# Reading the interface between a minibinder and a DUF4494 protein

Target, a DUF4494 domain-containing protein or one domain of it: MIYCQVKARLDKVQEDGSLKQVSEVYLVETDCFGVAERTVQEYIAPTASGDFDIVAIARKNYAEVLRGQEDAAEKWFHCKLNLVTLDEKSGREKKSPFDLLVNADTAMDAHKRVDEHMKGSISDYIVEKVEETKILEVFAEK

Starting binder, 81 residues: SAEEEFERFRDRMDRRAMDFVDEVGGGRLTIADLRIRRRGNEFSMVLEVEFEDEEDPELSRRTKEETEEMWREFEEYARRQ

Predicted starting complex, target first:
Amino acid sequence: MIYCQVKARLDKVQEDGSLKQVSEVYLVETDCFGVAERTVQEYIAPTASGDFDIVAIARKNYAEVLRGQEDAAEKWFHCKLNLVTLDEKSGREKKSPFDLLVNADTAMDAHKRVDEHMKGSISDYIVEKVEETKILEVFAEK
Amino acid sequence: SAEEEFERFRDRMDRRAMDFVDEVGGGRLTIADLRIRRRGNEFSMVLEVEFEDEEDPELSRRTKEETEEMWREFEEYARRQ
Repeated sequence: MIYCQVKARLDKVQEDGSLKQVSEVYLVETDCFGVAERTVQEYIAPTASGDFDIVAIARKNYAEVLRGQEDAAEKWFHCKLNLVTLDEKSGREKKSPFDLLVNADTAMDAHKRVDEHMKGSISDYIVEKVEETKILEVFAEK
Repeated sequence: SAEEEFERFRDRMDRRAMDFVDEVGGGRLTIADLRIRRRGNEFSMVLEVEFEDEEDPELSRRTKEETEEMWREFEEYARRQ
């Protein structure tokens, strides 16, 4: 399974009746770019007020996606971490980067969720970055 | 059916790109865009492969060769339809 980030361009009818193009970004856990495209098309189509198109599908290399639990949050944060281990040959610290996508309402909450997630880790870690993404929804392949 | 054949072709091309990035790229390549579409009798493909870090001339050459081969396979499929 991989993560596909799908960008859609939609025409939305404004209050004055005019059309405005907006972009929407989604993430799909799947093993196929075609499935990612179809998943987002099927999600958008019932509620689209005008035409829409999928304008990009990119592979993203998140190690894990931390989804909402009881009270799902509205935003998704890209968290960049480094695992810090000791290189036995050199005796120096080795940093191993990895990325998490975290459902949260604020960057502070996202960081807290990362810390909770990492509580069982036998390696030290550094949170290098917590950044809000434009992702609106994350889908899992059924 | 023609739709089923197209879906199988699209799935095969998706897998080819993913296999190349994983096996040859070694974590240094990603797929920035891959879309293969059928609109009636017209076919289109967008394929963009991107370096994660500093560009390697040998990896760049192999990537160019692979993308050109994928374009040739796509064109051959489209012509036969």

The site combines a target strand, running from Asp53 to Arg59, with a nearby helix bearing Phe33, Gly34, Glu37 and Arg38. The binder's first strand pairs with that strand, and its first helix lies against the target's helix. All structures and binding outcomes here are predictions, with no measured affinities behind them.

Each variant is built on and compared with the reference, the best design up to that point. Replacements are always in the binder.

## 1. Position 30

The variant has asparagine in place of Thr30, a first-strand residue that hydrogen-bonds to the backbone of target Arg59. Predicted affinity is much higher, and this becomes the reference. Asn30 keeps the bond and also packs against Arg59, probably because its unbranched side chain reaches further. The gain comes despite binder Arg10 losing its salt bridge to target Glu37.

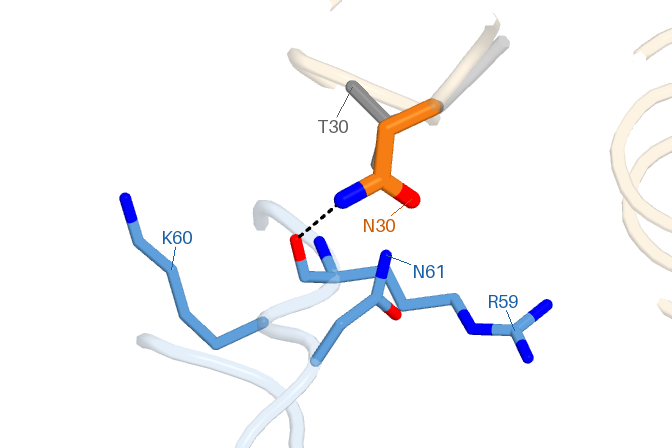
Asparagine (orange) in place of Thr30 (gray), beside target Arg59, Lys60 and Asn61 (blue). Dashes in these pictures mark polar contacts in a single prediction; the text counts only contacts that most of the models share.

## 2. Position 67

Arginine goes in place of Thr67, which sits in the second helix without steady target contact. Predicted binding is far weaker, and no reliable complex emerges. Interface contacts cannot explain this; a long, charged side chain may disturb the binder's own fold.

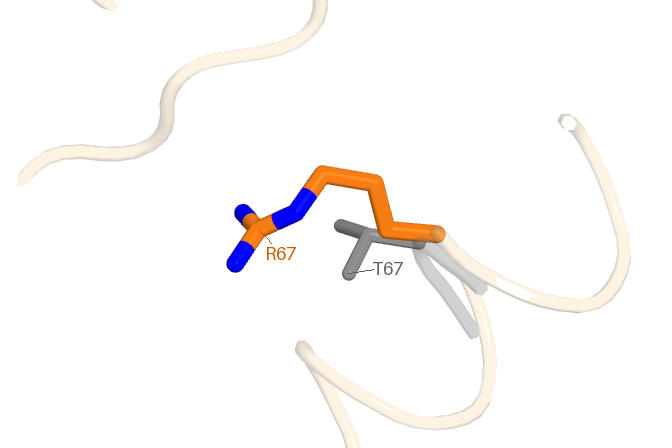
Arginine in place of Thr67, overlaid on the reference pose, with no target residue nearby.

## 3. Position 37

Here threonine stands in place of Arg37, which forms salt bridges with target Glu37 and Asp53 and hydrogen-bonds to the Ile54 backbone. The variant scores far below the reference, and its placement is uncertain. Short and neutral, threonine presumably cannot serve this acidic patch.

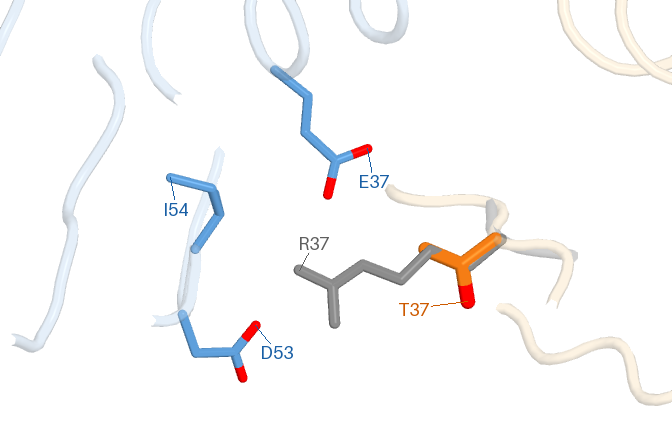
Threonine in place of Arg37, overlaid on the reference pose near target Glu37, Asp53 and Ile54.

## 4. Positions 14 and 46

This variant carries glutamate in place of both Asp14 and Val46. Asp14, in the first helix, packs against target Cys32 and Phe33 and hydrogen-bonds to the Phe33 backbone; Val46, in the second strand, has no lasting target contact. The pair is predicted to diminish binding greatly, leaving no dependable pose. Glu14 may overshoot its partner, or Glu46 may unsettle the binder's sheet.

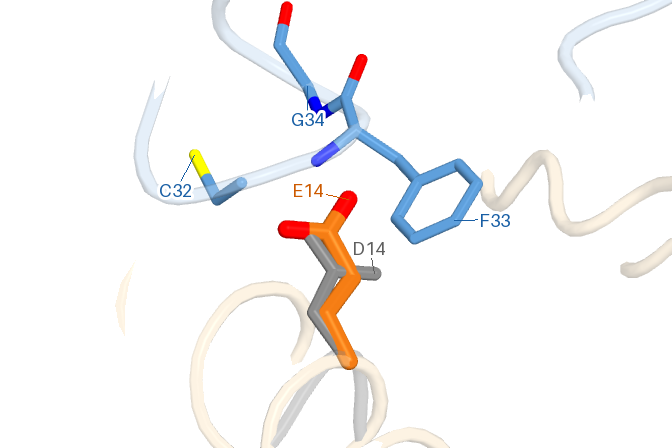
Glutamate in place of Asp14, overlaid on the reference pose near target Cys32, Phe33 and Gly34.

## 5. Position 14

Alanine in place of Asp14 removes the carboxylate that meets the backbone of target Phe33. Predicted affinity is much lower, with no settled binding mode. Aspartate likely caps the start of the target helix, where exposed backbone NH groups welcome a negative charge. A methyl group cannot do that.

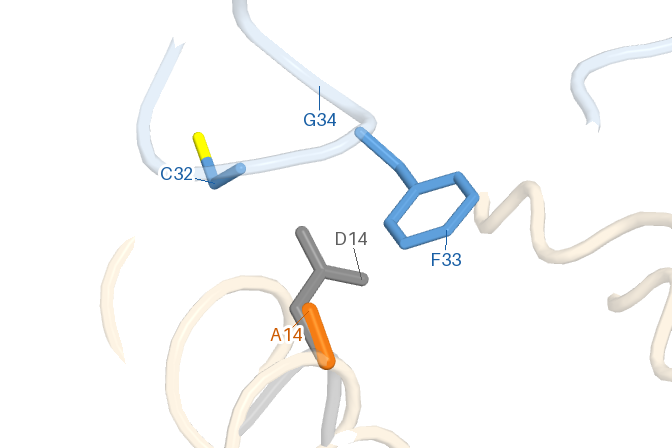
Alanine in place of Asp14, overlaid on the reference pose near target Cys32, Phe33 and Gly34.

## 6. Positions 11 and 33

Glutamate in place of Asp11 accompanies tyrosine in place of Asp33. Asp11 grazes target Cys32, while Asp33, in the paired strand, packs on target Ala56 and hydrogen-bonds to the Ile57 backbone. The variant is expected to be a much weaker binder, and its docking is unreliable. Losing the Asp33 bond is a plausible cause, though Glu11 may contribute.

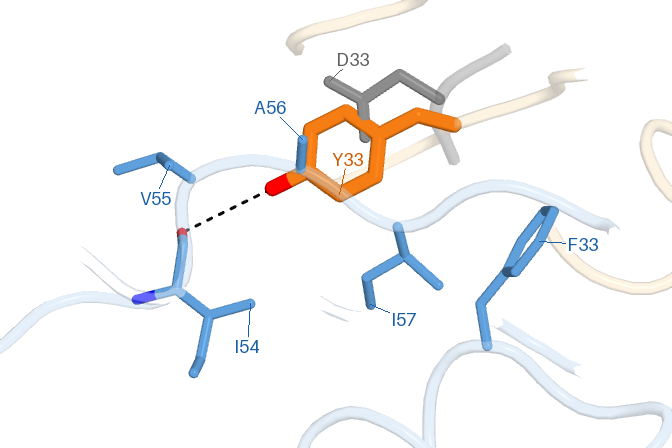
Tyrosine in place of Asp33, with target Phe33 and Ile54 through Ile57.

## 7. Position 30

Histidine is tried in place of Asn30, which packs against target Arg59 and bonds to its backbone. Predicted binding is far weaker, and the model finds no convincing pose. Histidine can form hydrogen bonds too, but its larger, rigid ring may not fit where the amide does.

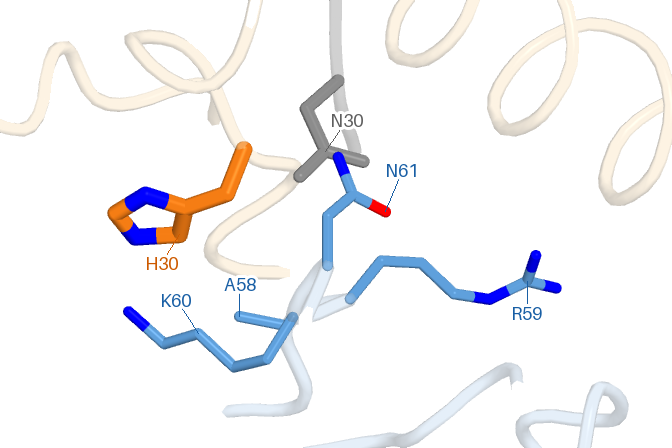
Histidine in place of Asn30, with target Ala58 through Asn61.

## 8. Positions 34 and 35

The replacements are methionine in place of Leu34 and lysine in place of Arg35. Leu34 packs on target Phe33 and pairs backbones with Ile57; Arg35 lies across target Val55, Ala56 and Ile57, bonding to the Val55 backbone.

The variant scores far below the reference. Met34 keeps leucine's contacts and Lys35 keeps the hydrogen bond, but lysine packs only on Ile57. Elsewhere, binder Asn30 stops packing on target Arg59, while binder Met18 gains contacts with target Asp31 and Arg59. Arginine's broad guanidinium may cover the strand better, although methionine could share the blame.

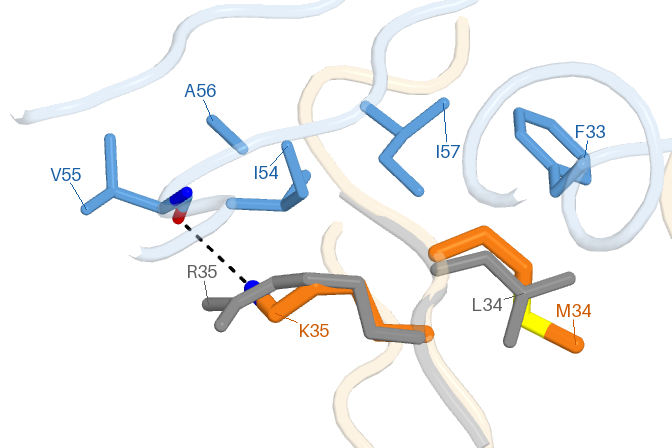
Methionine in place of Leu34 and lysine in place of Arg35, with target Phe33 and Ile54 through Ile57.

## 9. Positions 14 and 32

Serine in place of Asp14, the partner of target Cys32 and Phe33, comes with glycine in place of Ala32, which brushes target Ile57 and Ala58. Predicted affinity is much lower, and the complex is poorly defined. Serine lacks aspartate's charge and reach, and glycine may loosen the strand; either could be responsible.

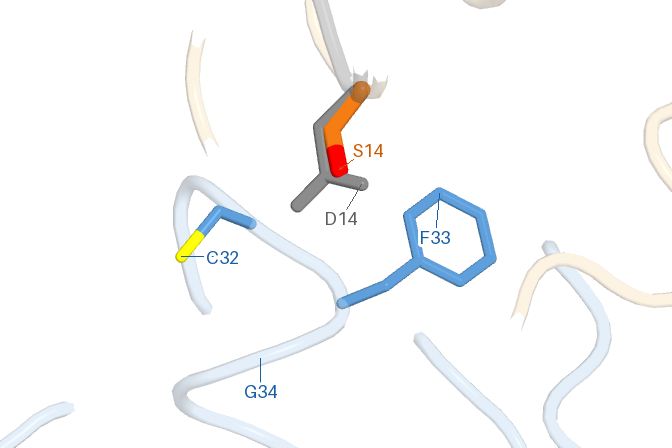
Serine in place of Asp14, overlaid on the reference pose near target Cys32, Phe33 and Gly34.

## 10. Position 35

Tyrosine goes in place of Arg35, which spans target Val55 to Ile57 and bonds to the Val55 backbone. This is predicted to diminish binding sharply, and no trustworthy pose remains. A stiff ring probably cannot reproduce arginine's combination of extended packing and hydrogen bonding.

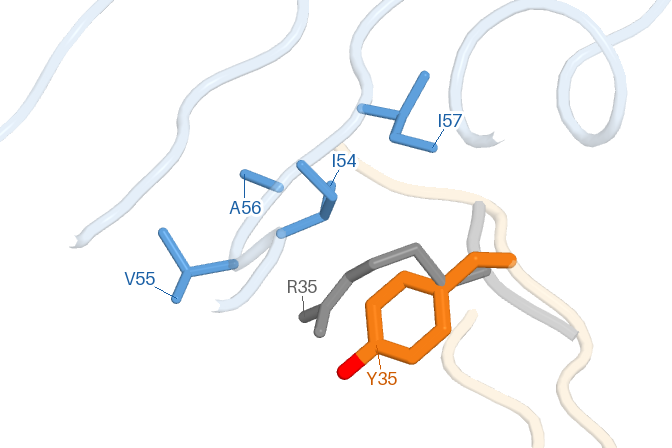
Tyrosine in place of Arg35, overlaid on the reference pose near target Ile54 through Ile57.

## 11. Position 33

Arginine in place of Asp33 reverses the charge next to target Ala56 and Ile57. The variant is expected to be a far weaker binder, with no clear placement. Coming alone, this replacement shows that the position matters, perhaps because it needs a short side chain that accepts a hydrogen bond.

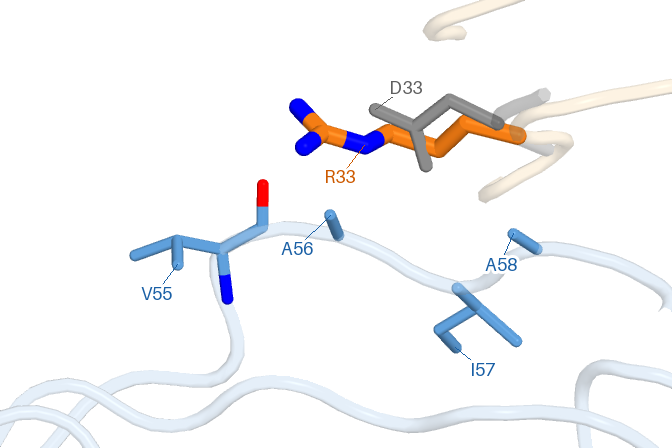
Arginine in place of Asp33, overlaid on the reference pose near target Val55 through Ala58.

## 12. Positions 18 and 30

This variant has valine in place of Met18, which packs on target Ile2 and Phe33, and aspartate in place of Asn30, the partner of target Arg59. Predicted binding is weaker. Val18 retains Ile2 but loses Phe33, apparently for want of length. Asp30, despite its complementary charge, gives up Arg59 and only skims target Asn61. The two losses cannot be weighed separately.

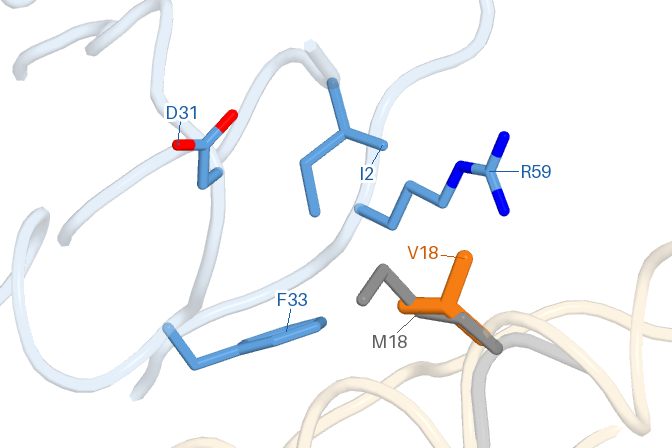
Valine in place of Met18, with target Ile2, Asp31, Phe33 and Arg59.

## 13. Positions 33 and 52

Tryptophan in place of Asp33, which contacts target Ala56 and Ile57, is paired with threonine in place of Glu52, a loop residue in faint contact with target Asn61. The variant scores far below the reference and lacks a credible pose. The bulky indole is the likelier culprit, given the result with Arg33, but it is not tested alone.

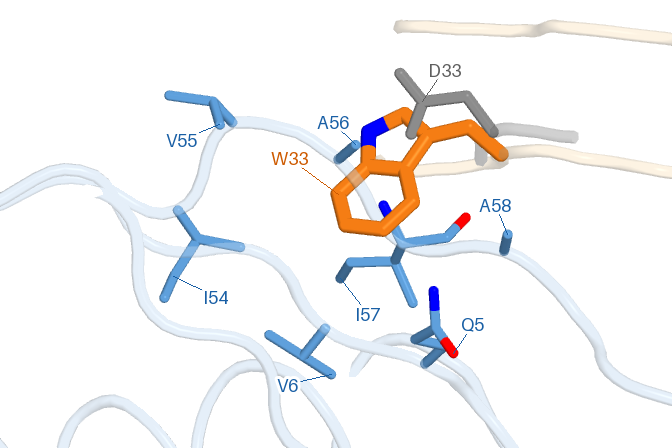
Tryptophan in place of Asp33, overlaid on the reference pose near target Gln5, Val6 and Ile54 through Ala58.

## 14. Positions 11 and 35

Tyrosine stands in place of Asp11, at the fringe of target Cys32, and histidine in place of Arg35, which covers target Val55 to Ile57. Predicted affinity is lower. Tyr11 packs on Cys32 and binder Arg10 regains its salt bridge to target Glu37, but His35 touches only Ile57 and loses the backbone bond. The reduced grip on the strand seems to outweigh those gains.

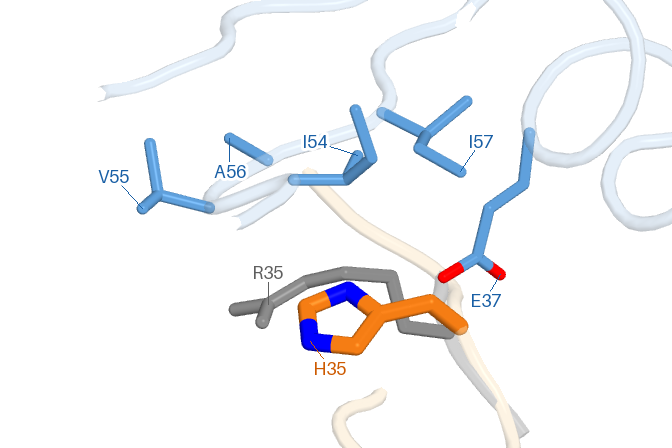
Histidine in place of Arg35, with target Glu37 and Ile54 through Ile57.

## 15. Positions 11 and 33

Histidine goes in place of both Asp11, lightly touching target Cys32, and Asp33, lying against target Ala56 and Ile57. Predicted binding is much weaker, and the binder's position becomes uncertain. The effects are not separable, but the result fits a preference for a small carboxylate at position 33.

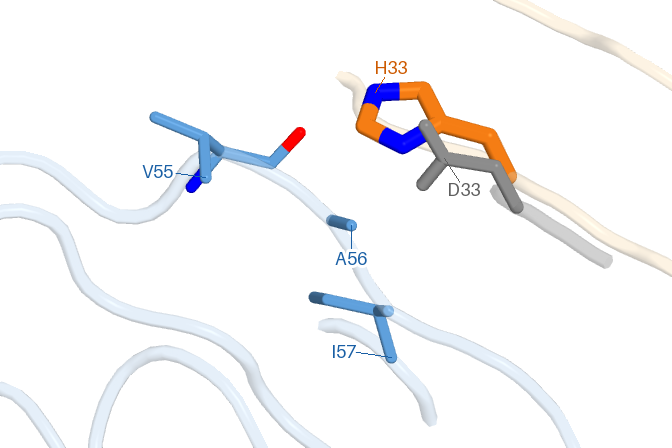
Histidine in place of Asp33, with target Val55, Ala56 and Ile57.

## 16. Positions 62 and 63

The variant has leucine in place of Arg62 and valine in place of Thr63, second-helix residues with no steady target contact. Together they are predicted to boost binding, and both are carried into the new reference. Neither engages the target, but binder Asn30 gains a further hydrogen bond to target Arg59. More hydrophobic side chains may improve the binder's internal packing, though the contacts do not establish this.

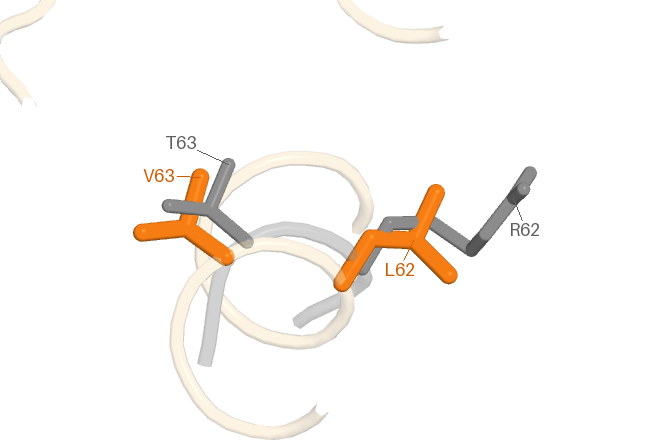
Leucine in place of Arg62 and valine in place of Thr63, with no target residue nearby.

## 17. Position 32

Phenylalanine is placed in place of Ala32, which makes only glancing contact with target Ile57 and Ala58. The variant is expected to be a much weaker binder, and no firm pose is found. There may be too little room for a ring where the two strands meet.

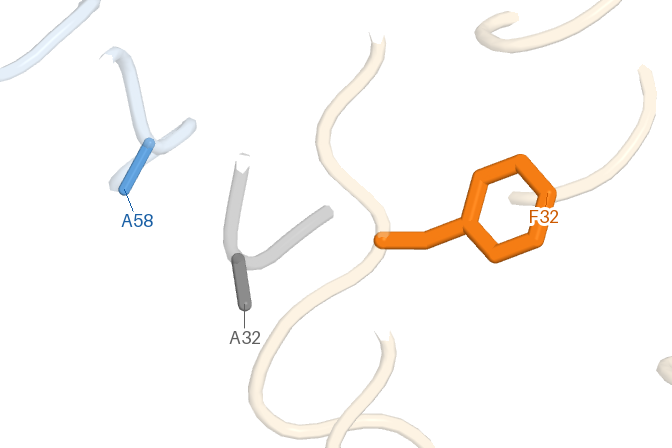
Phenylalanine in place of Ala32, overlaid on the reference pose near target Ala58.

## 18. Position 49

Isoleucine in place of Val49 adds a carbon to a second-strand residue with no persistent target contact. Predicted affinity is essentially unchanged, so the reference stands. Ile49 also stays clear of the target, and a new hydrogen bond from binder Glu52 to target Asn61 brings no evident advantage.

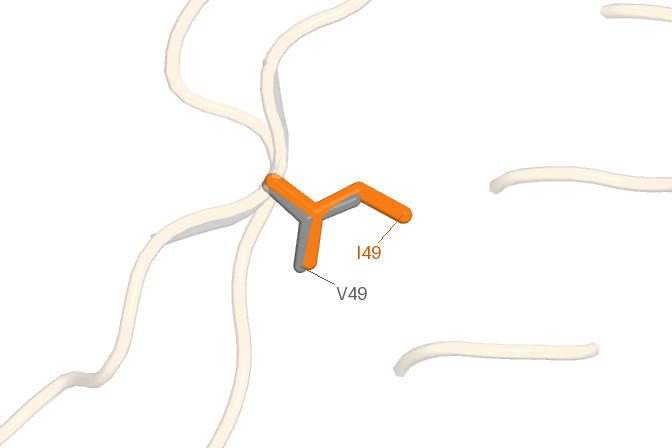
Isoleucine in place of Val49, with no target residue nearby.

## 19. Position 30

Threonine in place of Asn30 restores the starting residue where asparagine packs on target Arg59 and bonds to both its backbone and side chain. The variant scores far below the reference. Thr30 keeps only the backbone bond, and a bond gained between binder Glu52 and target Asn61 does not compensate. This supports the inference that fuller engagement of Arg59 is what asparagine contributes.

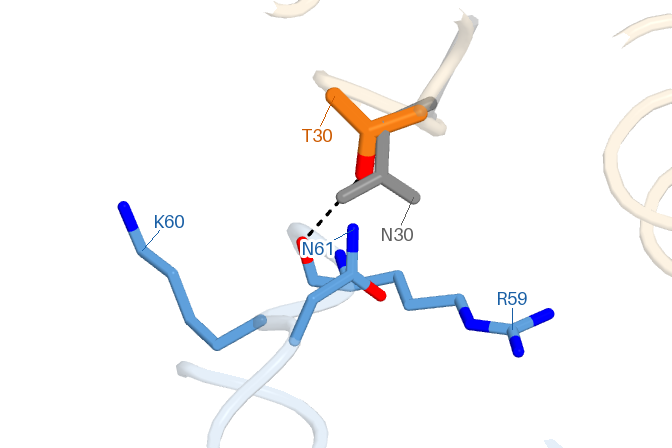
Threonine in place of Asn30, with target Arg59, Lys60 and Asn61.

## The resulting design

The best design is variant 16, with asparagine in place of Thr30, leucine in place of Arg62 and valine in place of Thr63. Its predicted binding is far stronger than that of the starting binder, and its interface is modelled with confidence.

Final sequence: SAEEEFERFRDRMDRRAMDFVDEVGGGRLNIADLRIRRRGNEFSMVLEVEFEDEEDPELSRLVKEETEEMWREFEEYARRQ

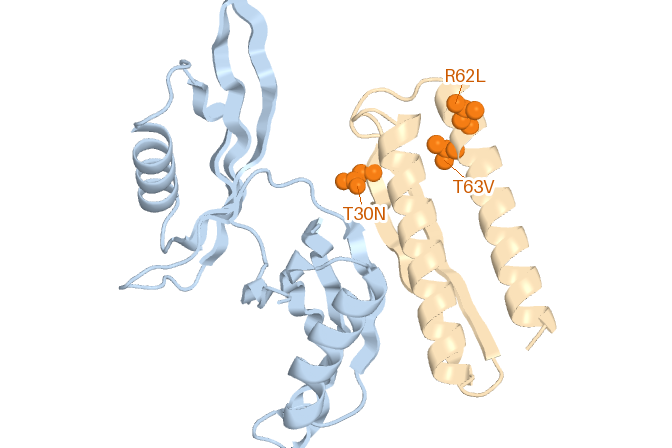
The final complex, with the target pale blue, the binder pale orange and side chains that differ from the start as orange spheres.

## What this target wants

The predictions favor a binder strand paired with the target's, with Ile31 and Leu34 making backbone bonds to target Arg59 and Ile57 while packing on target Phe33. Along this strand they favor asparagine at 30 to engage target Arg59, a small alanine at 32 and aspartate at 33 beside the target backbone. Arginine is preferred at 35, lying across the target strand, and at 37, bridging target Glu37 and Asp53.

In the binder's first helix, they favor aspartate at 14 against the start of the target helix and, less certainly, a long hydrophobic residue at 18 to reach target Ile2 and Phe33. Salt bridges from binder Glu7 to target Arg38 and binder Asp22 to target Arg59 are present but untested.

Away from the interface, the predictions favor leucine and valine together at 62 and 63 and disfavor arginine at 67. At the interface, they argue against rings at 30, 32, 33 and 35, against reversing the charge at 33, and against removing it at 14 or 37.